Nanobody design against a Verrucomicrobiota carrier domain-containing protein

The target is a carrier domain-containing protein from unclassified Verrucomicrobiota, possibly a single domain of it: MTNTAQRVRELAAEEFQVSANEVQPTSGPEDIKGWDSTAHMRLMARIEETFSVSLDIEEIVEMVTIQAIIDTIKAKIGKS

The starting nanobody, numbered sequentially along its chain: EVQLVESGGGLVQAGGSLRLSCVASGILLFLTPMAWYRQPPGNERDWVATIKGRRIKYADSVKGRFTVSRDNAKNTLYLQMNSLEPEDTATYYCWDKNNKIWGQGTLVTVSS

Modelled complex:
């Protein structure tokens, strides 16, 4: 459901200290100034909590866009 | 603690190629605005390229000849240098803009 995408955008906006409208699926660290290492790792922790998933470092370092984050979460919560 | 270690420099003939590496610790490279600079003998450091996330920018003098890439899993930044010319002779540095940290540099010498 698109609810995953909307929830990720909201969490990212909070952690990156930007409005949700500034967080687009194509957005990456190069587009959002608040998207630094600390904010990224905080976002990862909130994602693990919110979606009840576990992220490993190999996944975390490949999340170079908001869409990549969403895709990873969807893959981890499975087909349900 | 942030550390940057460059390697891959050496002596190469004009027209040749080299690939430089910058291994980082204490930061995640894909989230950090990084740069390559070079310092020709007896001159100031000159900007070569910048990378943050997927955005890469090059100095006009190296466009089409140099390519920046990154291996996120190895936390390593690369500079592929092709069609090298004697004026490319310099000590090359990677630089972390946020923390203001330089690597120790790696020397590239291009012979004619």
């Amino acid at each position: 459901m698109t609810n995953t995408a909307q929830r990720v955008r909201e969490l990212a906006a909070e952690e990156f200290q930007v409005s949700a409208n500034e967080v687009q699926p194509t957005s990456g660290p190069e587009d959002i100034k608040g998207w630094d290492s600390t904010a990224h790792m905080r976002l990862m922790a909130r994602i693990e909590e919110t979606f009840s998933v576990s992220l490993d470092i190999e996944e975390i370092v490949e999340m170079v866009t908001i869409q990549a984050i969403i895709d990873t979460i969807k893959a981890k919560i499975g087909k349900s | 603690e942030v550390q940057l270690v460059e390697s891959g420099g050496g002596l190469v003939q004009a027209g040749g190629s080299l690939r430089l590496s910058c291994v980082a610790s204490g930061i995640l490279l894909f989230l950090t605005p990084m740069a390559w600079y070079r310092q020709p003998p007896g001159n100031e450091r000159d900007w070569v390229a910048t990378i943050k996330g997927r955005r890469i920018k090059y100095a006009d003098s190296v466009k089409g000849r140099f390519t920046v890439s990154r291996d996120n899993a190895k936390n390593t930044l690369y500079l592929q240098m092709n069609s090298l010319e004697p004026e490319d002779t310099a000590t090359y540095y990677c630089w972390d803009k946020n923390n203001k940290i330089w690597g120790q540099g790696t020397l590239v010498t291009v012979s004619s």

All structures and effects on binding described here come from computational prediction, not laboratory measurement.

Design 1. L28Y is predicted to be about indistinguishable from the starting nanobody, our first reference. In the binder's CDR1, Leu28 only grazes target Ser37, Met41 and Val61, whereas tyrosine rests against target Ile57 and Val61. The ring finds hydrophobic partners without an evident gain, so leucine stays.

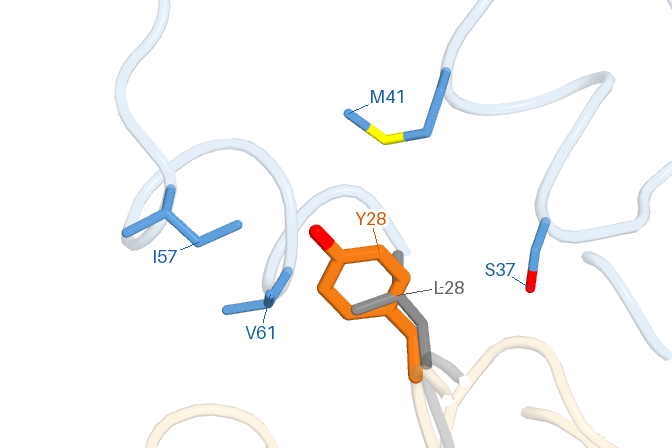
L28Y beside target Ser37, Met41, Ile57 and Val61, with the old side chain gray, the new one orange and target residues blue. Dashes in these pictures mark polar contacts in a single prediction; the description keeps to bonds found in a majority of the models.

Design 2. The expectation is that F30Y greatly weakens binding. Phe30 of CDR1 lies against target His40, Val61 and Val64, but the tyrosine variant cannot be placed reliably on the target. The added hydroxyl may be hard to accommodate in this particular arrangement of the loop. The reference stands.

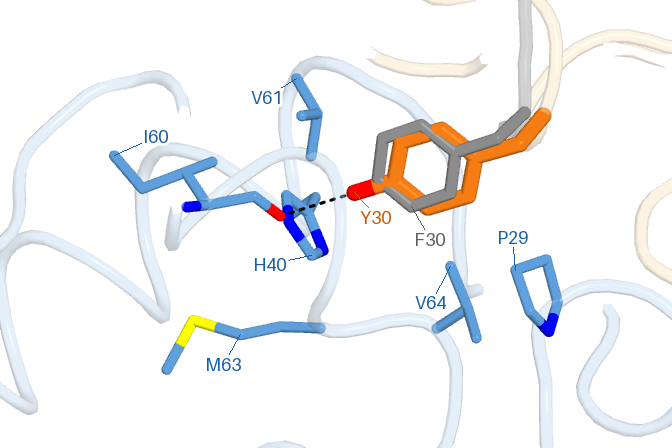
F30Y with target Pro29, His40, Val61 and Val64.

Design 3. The G53S variant, modelled with the target, is seemingly a weaker binder. Gly53 of CDR2 makes only glancing contact with target Glu30. With serine, the position of the nanobody becomes uncertain, leaving no contacts from which to read a cause. Glycine is retained.

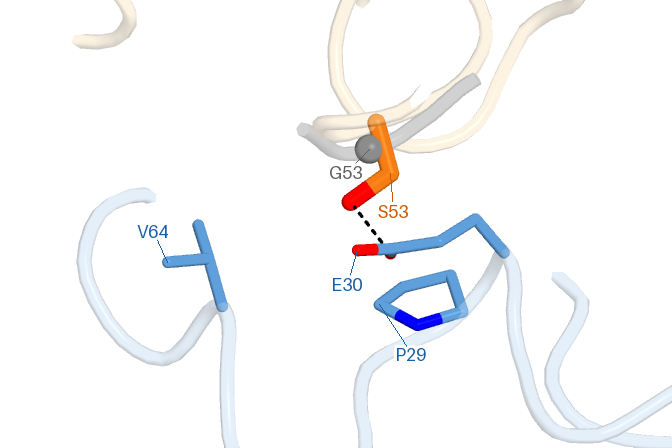
G53S near target Pro29, Glu30 and Val64.

Design 4. G53F probably makes little difference to predicted binding. Unlike glycine, the ring packs against target Pro29 and Glu30, and binder Leu28 gains contacts with target Ser37 and His40. Meanwhile, binder Leu31 loses target Ser37, binder Lys52 loses target Glu30, and binder Arg54 gives up a hydrogen bond to the backbone of target Thr26. Gains and losses may cancel, and the mutation is not adopted.

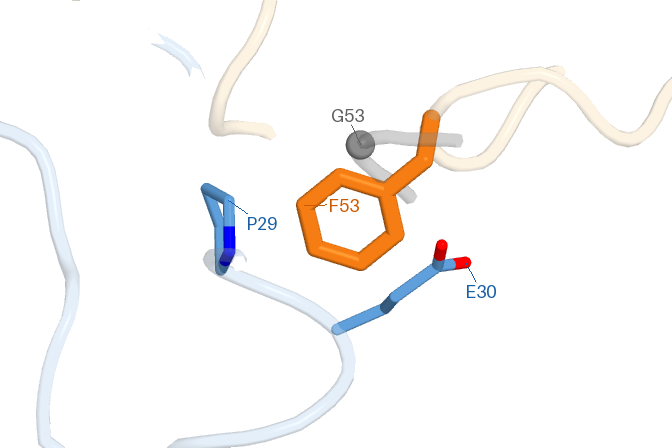
G53F alongside target Pro29 and Glu30.

Design 5. L31F is predicted to bind more tightly than the reference. Leu31 of CDR1 touches target Pro29, Asp36, Ser37 and His40. Phenylalanine keeps these, adds target Trp35 and Val64, and forms a backbone-to-backbone hydrogen bond with Ser37. Binder Leu28 also bonds to Ser37 through its backbone and settles against target Met41, although binder Phe30 leaves target His40 and Val61. The broad, flat ring probably fills this site more completely than leucine. This design becomes the reference.

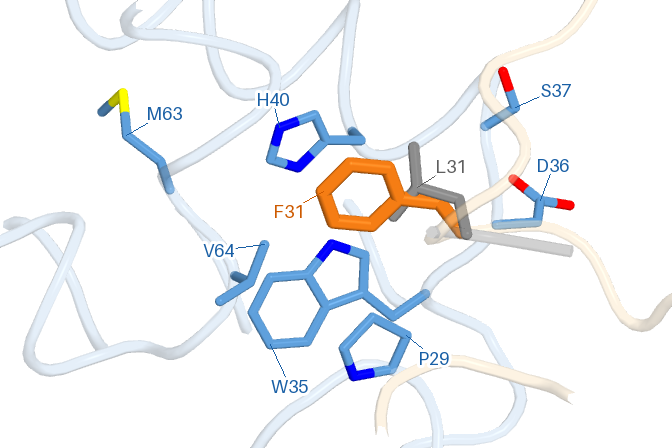
L31F among target Pro29, Trp35, Asp36, Ser37, His40 and Val64.

Design 6. We expect L28F to weaken binding. Like leucine, phenylalanine keeps the backbone hydrogen bond to target Ser37 and the packing on target Met41, and it also reaches target Ile57 and Val61. The contacts do not explain the decline, but they warn us that touching more residues need not mean a better fit. Leu28 remains.

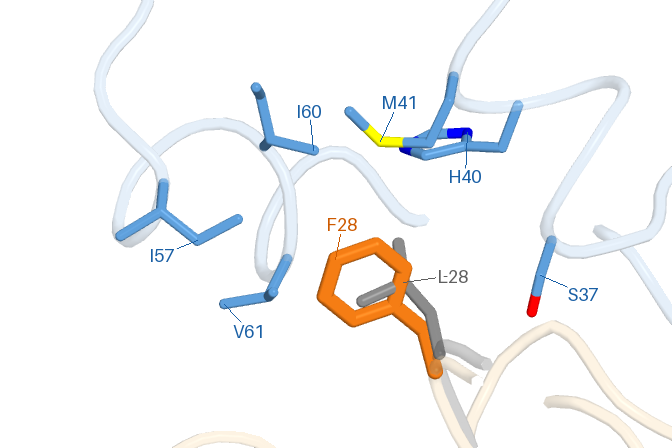
L28F with target Ser37, Met41, Ile57 and Val61.

Design 7. Modelled in the complex, the F30L variant appears to bind less well. Binder Phe30 now packs on target Pro29 and Val64, while leucine reaches only Val64. Next door, binder Phe31 loses its own contact with Val64 and its backbone bond to target Ser37. A ring at position 30 may both cover the proline and help seat its neighbour. The reference is unchanged.

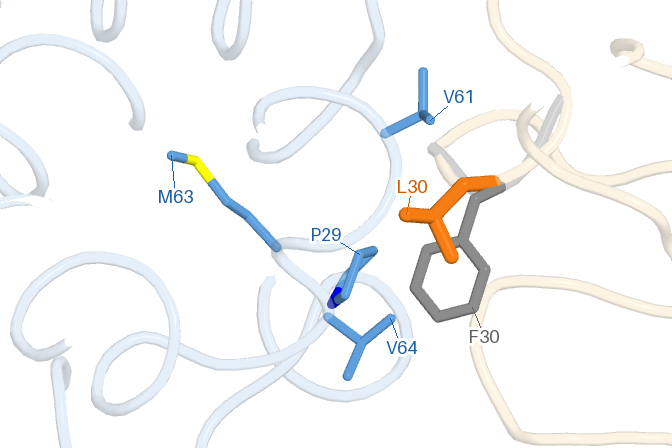
F30L near target Pro29, Val61 and Val64.

Design 8. G53I probably impairs binding severely, according to the prediction. Where glycine just brushes target Glu30, isoleucine yields no dependable binding geometry. Its branching close to the backbone could strain CDR2, but size alone is a poor explanation, since phenylalanine was tolerated in the starting nanobody. We keep glycine.

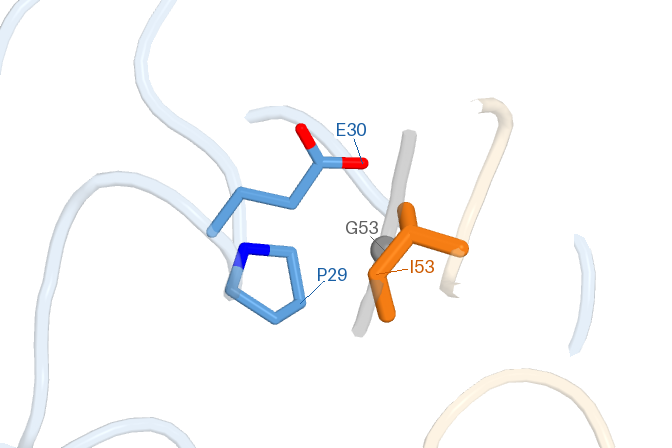
G53I next to target Pro29 and Glu30.

Design 9. For T32N, the prediction is tighter binding than the reference. Thr32 of CDR1 scarcely meets target Ser37, whereas asparagine hydrogen-bonds to its backbone. Binder Ile27 also comes against Ser37 and binder Asn98 bonds to target Asp36, although binder Phe31 loses its backbone bond to Ser37. The amide plausibly has the reach and geometry to satisfy an exposed backbone group at the start of this target helix. T32N joins L31F in the reference.

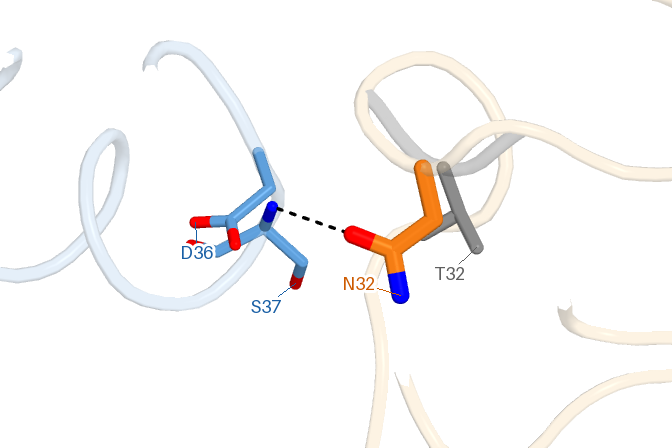
T32N beside target Asp36 and Ser37.

Design 10. The expected effect of R54G is weaker binding. Arg54 of CDR2 forms salt bridges with target Glu30 and Asp31, packs on Glu30 and hydrogen-bonds to the backbone of target Thr26. Glycine preserves only the bond from its own backbone to Glu30. A long, positive side chain suits this acidic patch, and its removal is the likely cost. Arginine stays.

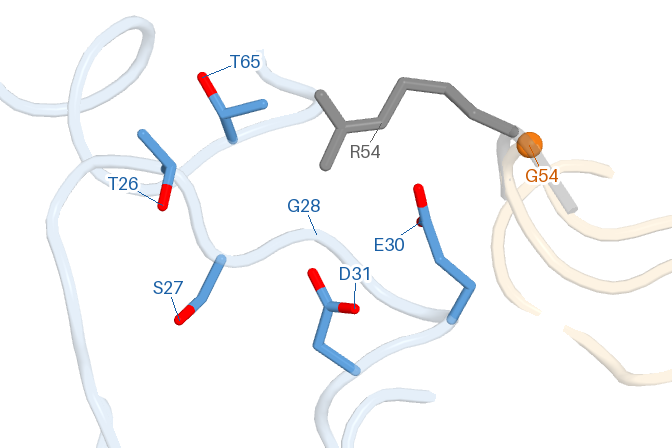
R54G with target Thr26, Glu30 and Asp31.

Design 11. The F31H variant looks like a weaker binder in the modelled complex. Histidine keeps target Pro29, Trp35, Asp36 and His40 and bonds to the backbone of target Met63, but no longer packs on target Ser37 or Val64. Elsewhere, binder Leu28 and Asn32 gain packing, while binder Ile27 loses Ser37 and framework Asn72 loses its bond to target Val61. Nonpolar coverage appears to be worth more here than an extra hydrogen bond, and Phe31 is kept.

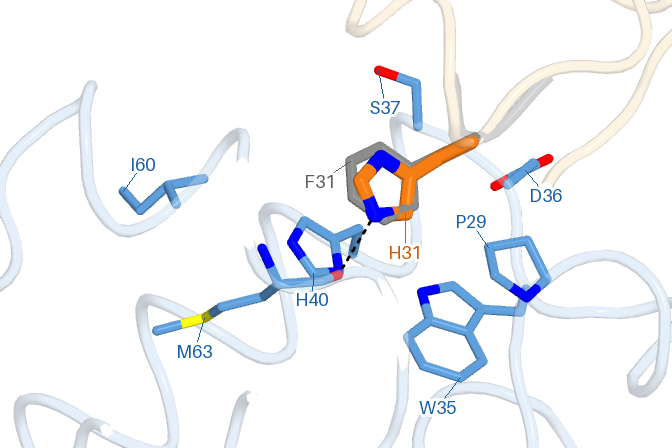
F31H among target Pro29, Trp35, Asp36, Ser37, His40 and Met63.

Design 12. L28N/G53M is predicted to impair binding greatly. In the reference, binder Leu28 lies on target Met41 and Val61, and binder Gly53 skims target Pro29 and Glu30. The double mutant has no trustworthy placement. A polar amide on a hydrophobic patch and a side chain added to CDR2 are both plausible causes, and we cannot separate them. Neither is carried forward.

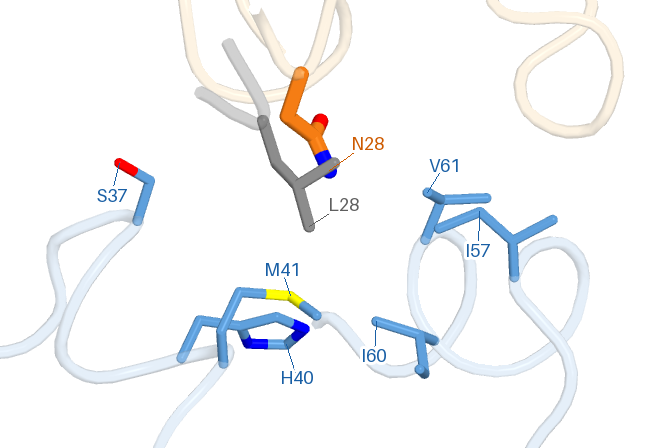
L28N with target Ser37, Met41, Ile57 and Val61.

Design 13. K100E is probably indistinguishable from the reference in predicted binding. Neither lysine nor glutamate at this CDR3 position makes lasting contact with the target, which may be why reversing the charge matters so little. Binder Ile27 loses target Ser37 and binder Asn72 loses its bond to target Val61, without apparent penalty. The reference stays as it is.

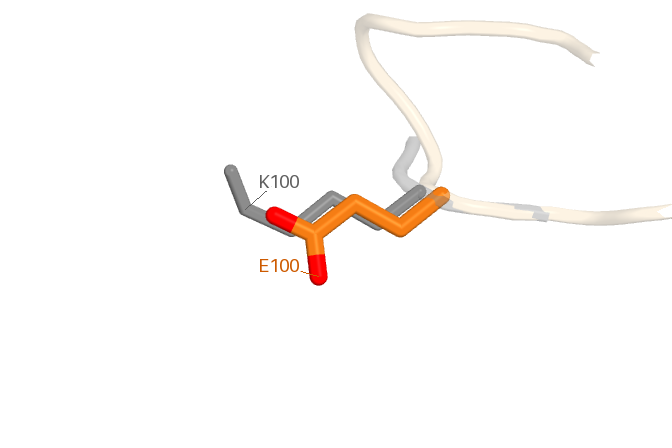
K100E, with no target residue close enough to draw.

Design 14. We expect F31N/N32Q to weaken binding drastically. The pair replaces the binder ring that spans target Pro29, Trp35, His40 and Val64 with a small amide, and lengthens the side chain that bonds to the backbone of target Ser37. No reliable complex emerges. Losing the ring is a reasonable suspect given F31H, but glutamine is never tested alone. Both mutations are dropped.

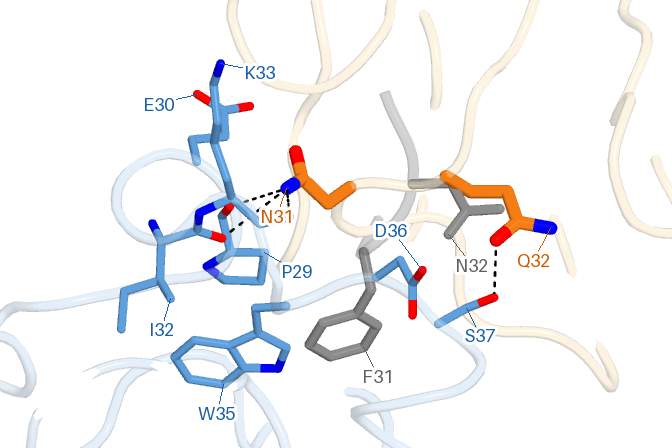
F31N/N32Q near target Pro29, Trp35, Asp36 and Ser37.

Design 15. The F30Y/P33K variant, modelled with the target, is seemingly a stronger binder. Binder Tyr30 packs on target Pro29 and Val64 just as phenylalanine does, and neither proline nor lysine at binder position 33 steadily touches the target. Binder Asn72 lets go of target Val61, and binder Asn98 loses its bond to target Asp36, so the contacts do not account for the gain. Replacing proline might relax CDR1, but neither mutation can be credited alone. Recall that F30Y fared very badly in the starting nanobody: its effect evidently depends on the surrounding sequence. Both mutations enter the reference.

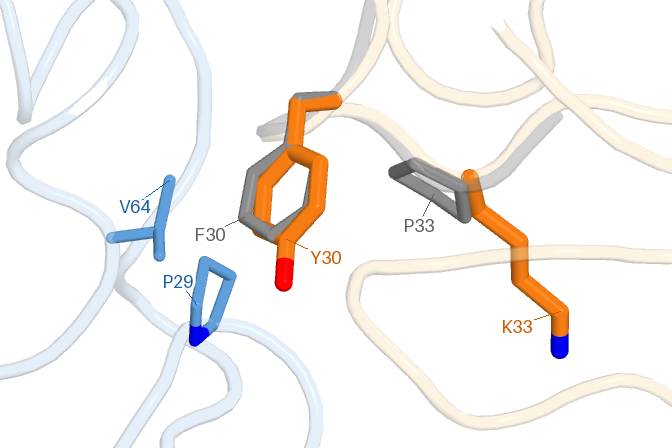
F30Y/P33K with target Pro29 and Val64.

Design 16. L28E probably impairs predicted binding by a wide margin. Glutamate retains the backbone bond to target Ser37 and the contact with target Val61, but loses target Met41. Placing a charge against nonpolar side chains likely costs hydration with little in return. Leucine is retained.

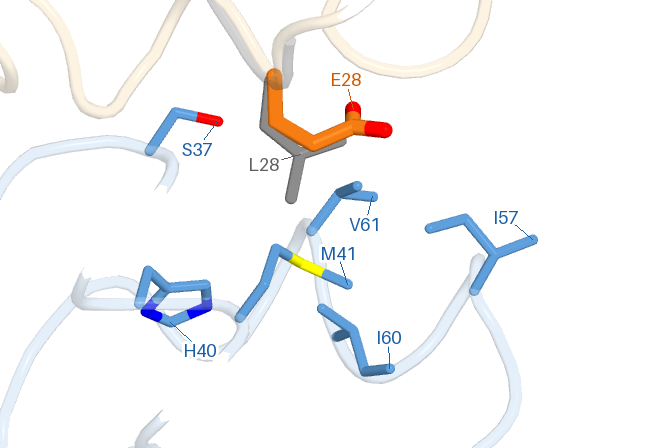
L28E beside target Ser37, Met41, Ile57 and Val61.

Design 17. Y30R is predicted to bind more loosely than the reference. Arginine keeps target Val64 but loses target Pro29, while binder Phe31 picks up target Val61. Leucine at this position also lost the proline, which supports the inference that an aromatic face suits it best in the present loop. Tyr30 stays.

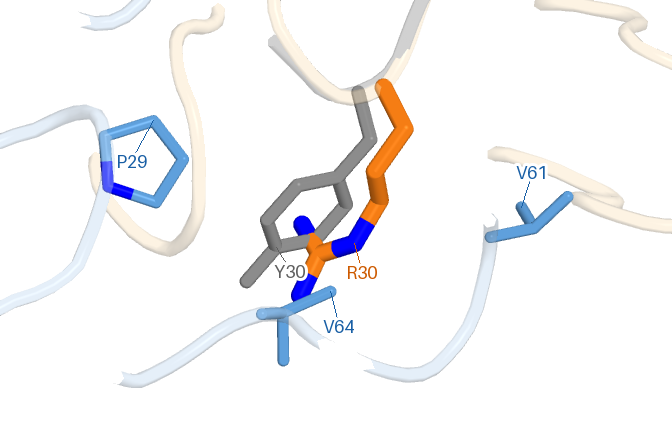
Y30R near target Pro29, Val61 and Val64.

Design 18. In this background, G53S is expected to weaken binding greatly. Serine packs on target Pro29 and Glu30 and hydrogen-bonds to Glu30, which glycine hardly touches. However, binder Arg54 loses its backbone bond to that same glutamate. The new contacts may come at the expense of the loop's fit, and glycine is kept.

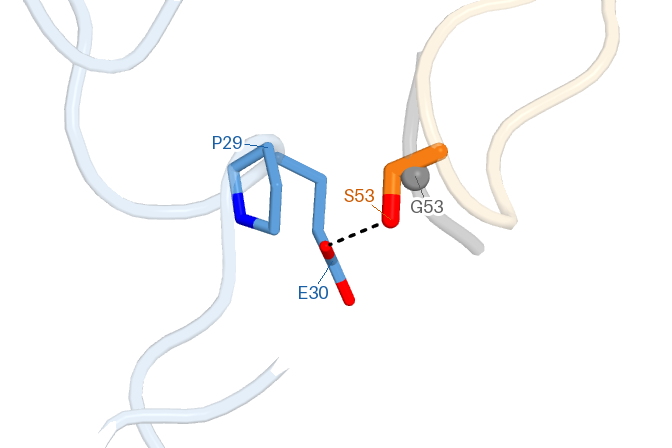
G53S against target Pro29 and Glu30.

The best overall is design 15, which carries F30Y/L31F/T32N/P33K. It has a confidently modelled interface and is predicted to bind far better than the starting nanobody.

Its sequence is: EVQLVESGGGLVQAGGSLRLSCVASGILLYFNKMAWYRQPPGNERDWVATIKGRRIKYADSVKGRFTVSRDNAKNTLYLQMNSLEPEDTATYYCWDKNNKIWGQGTLVTVSS

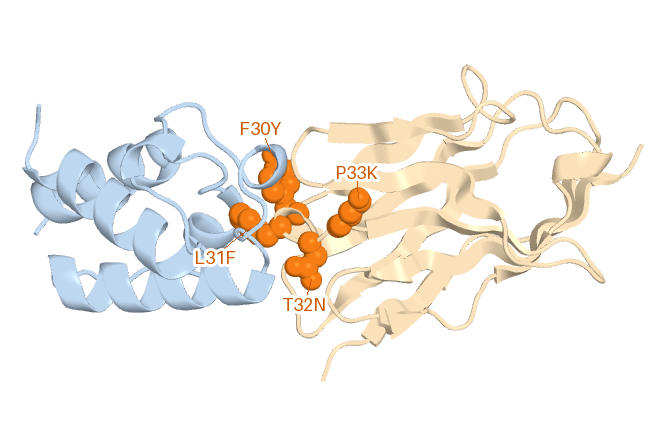
The whole final complex, with the target pale blue, the binder pale orange and the side chains that differ from the start as orange spheres.

For this target, the predictions favor an interface carried by CDR1 and CDR2. At its centre they favor phenylalanine at binder position 31, covering target Pro29, Trp35, Asp36, Ser37, His40 and Val64. Binder position 30 does best with an aromatic ring over target Pro29 and Val64, with tyrosine succeeding only in the company of binder Phe31, Asn32 and Lys33. Leucine at binder position 28 suits target Met41 and Val61, and asparagine at position 32 supplies a hydrogen bond to the backbone of target Ser37.

In CDR2, the predictions favor keeping Gly53 and the positive side chains around it, which face the acidic region at target Glu30. Binder Lys52 bonds to the backbone of target Pro29, Lys33 and Trp35, while binder Arg54 and Arg55 pack against and hydrogen-bond to Glu30. Of these three, only Arg54 is tested by mutation.

The predictions argue against a negative charge or added bulk at binder position 28, leucine or arginine at 30, polar replacements at 31, serine or isoleucine at 53, and removal of the side chain at 54. Additional contacts alone are a poor guide, especially when a neighbouring residue loses its own.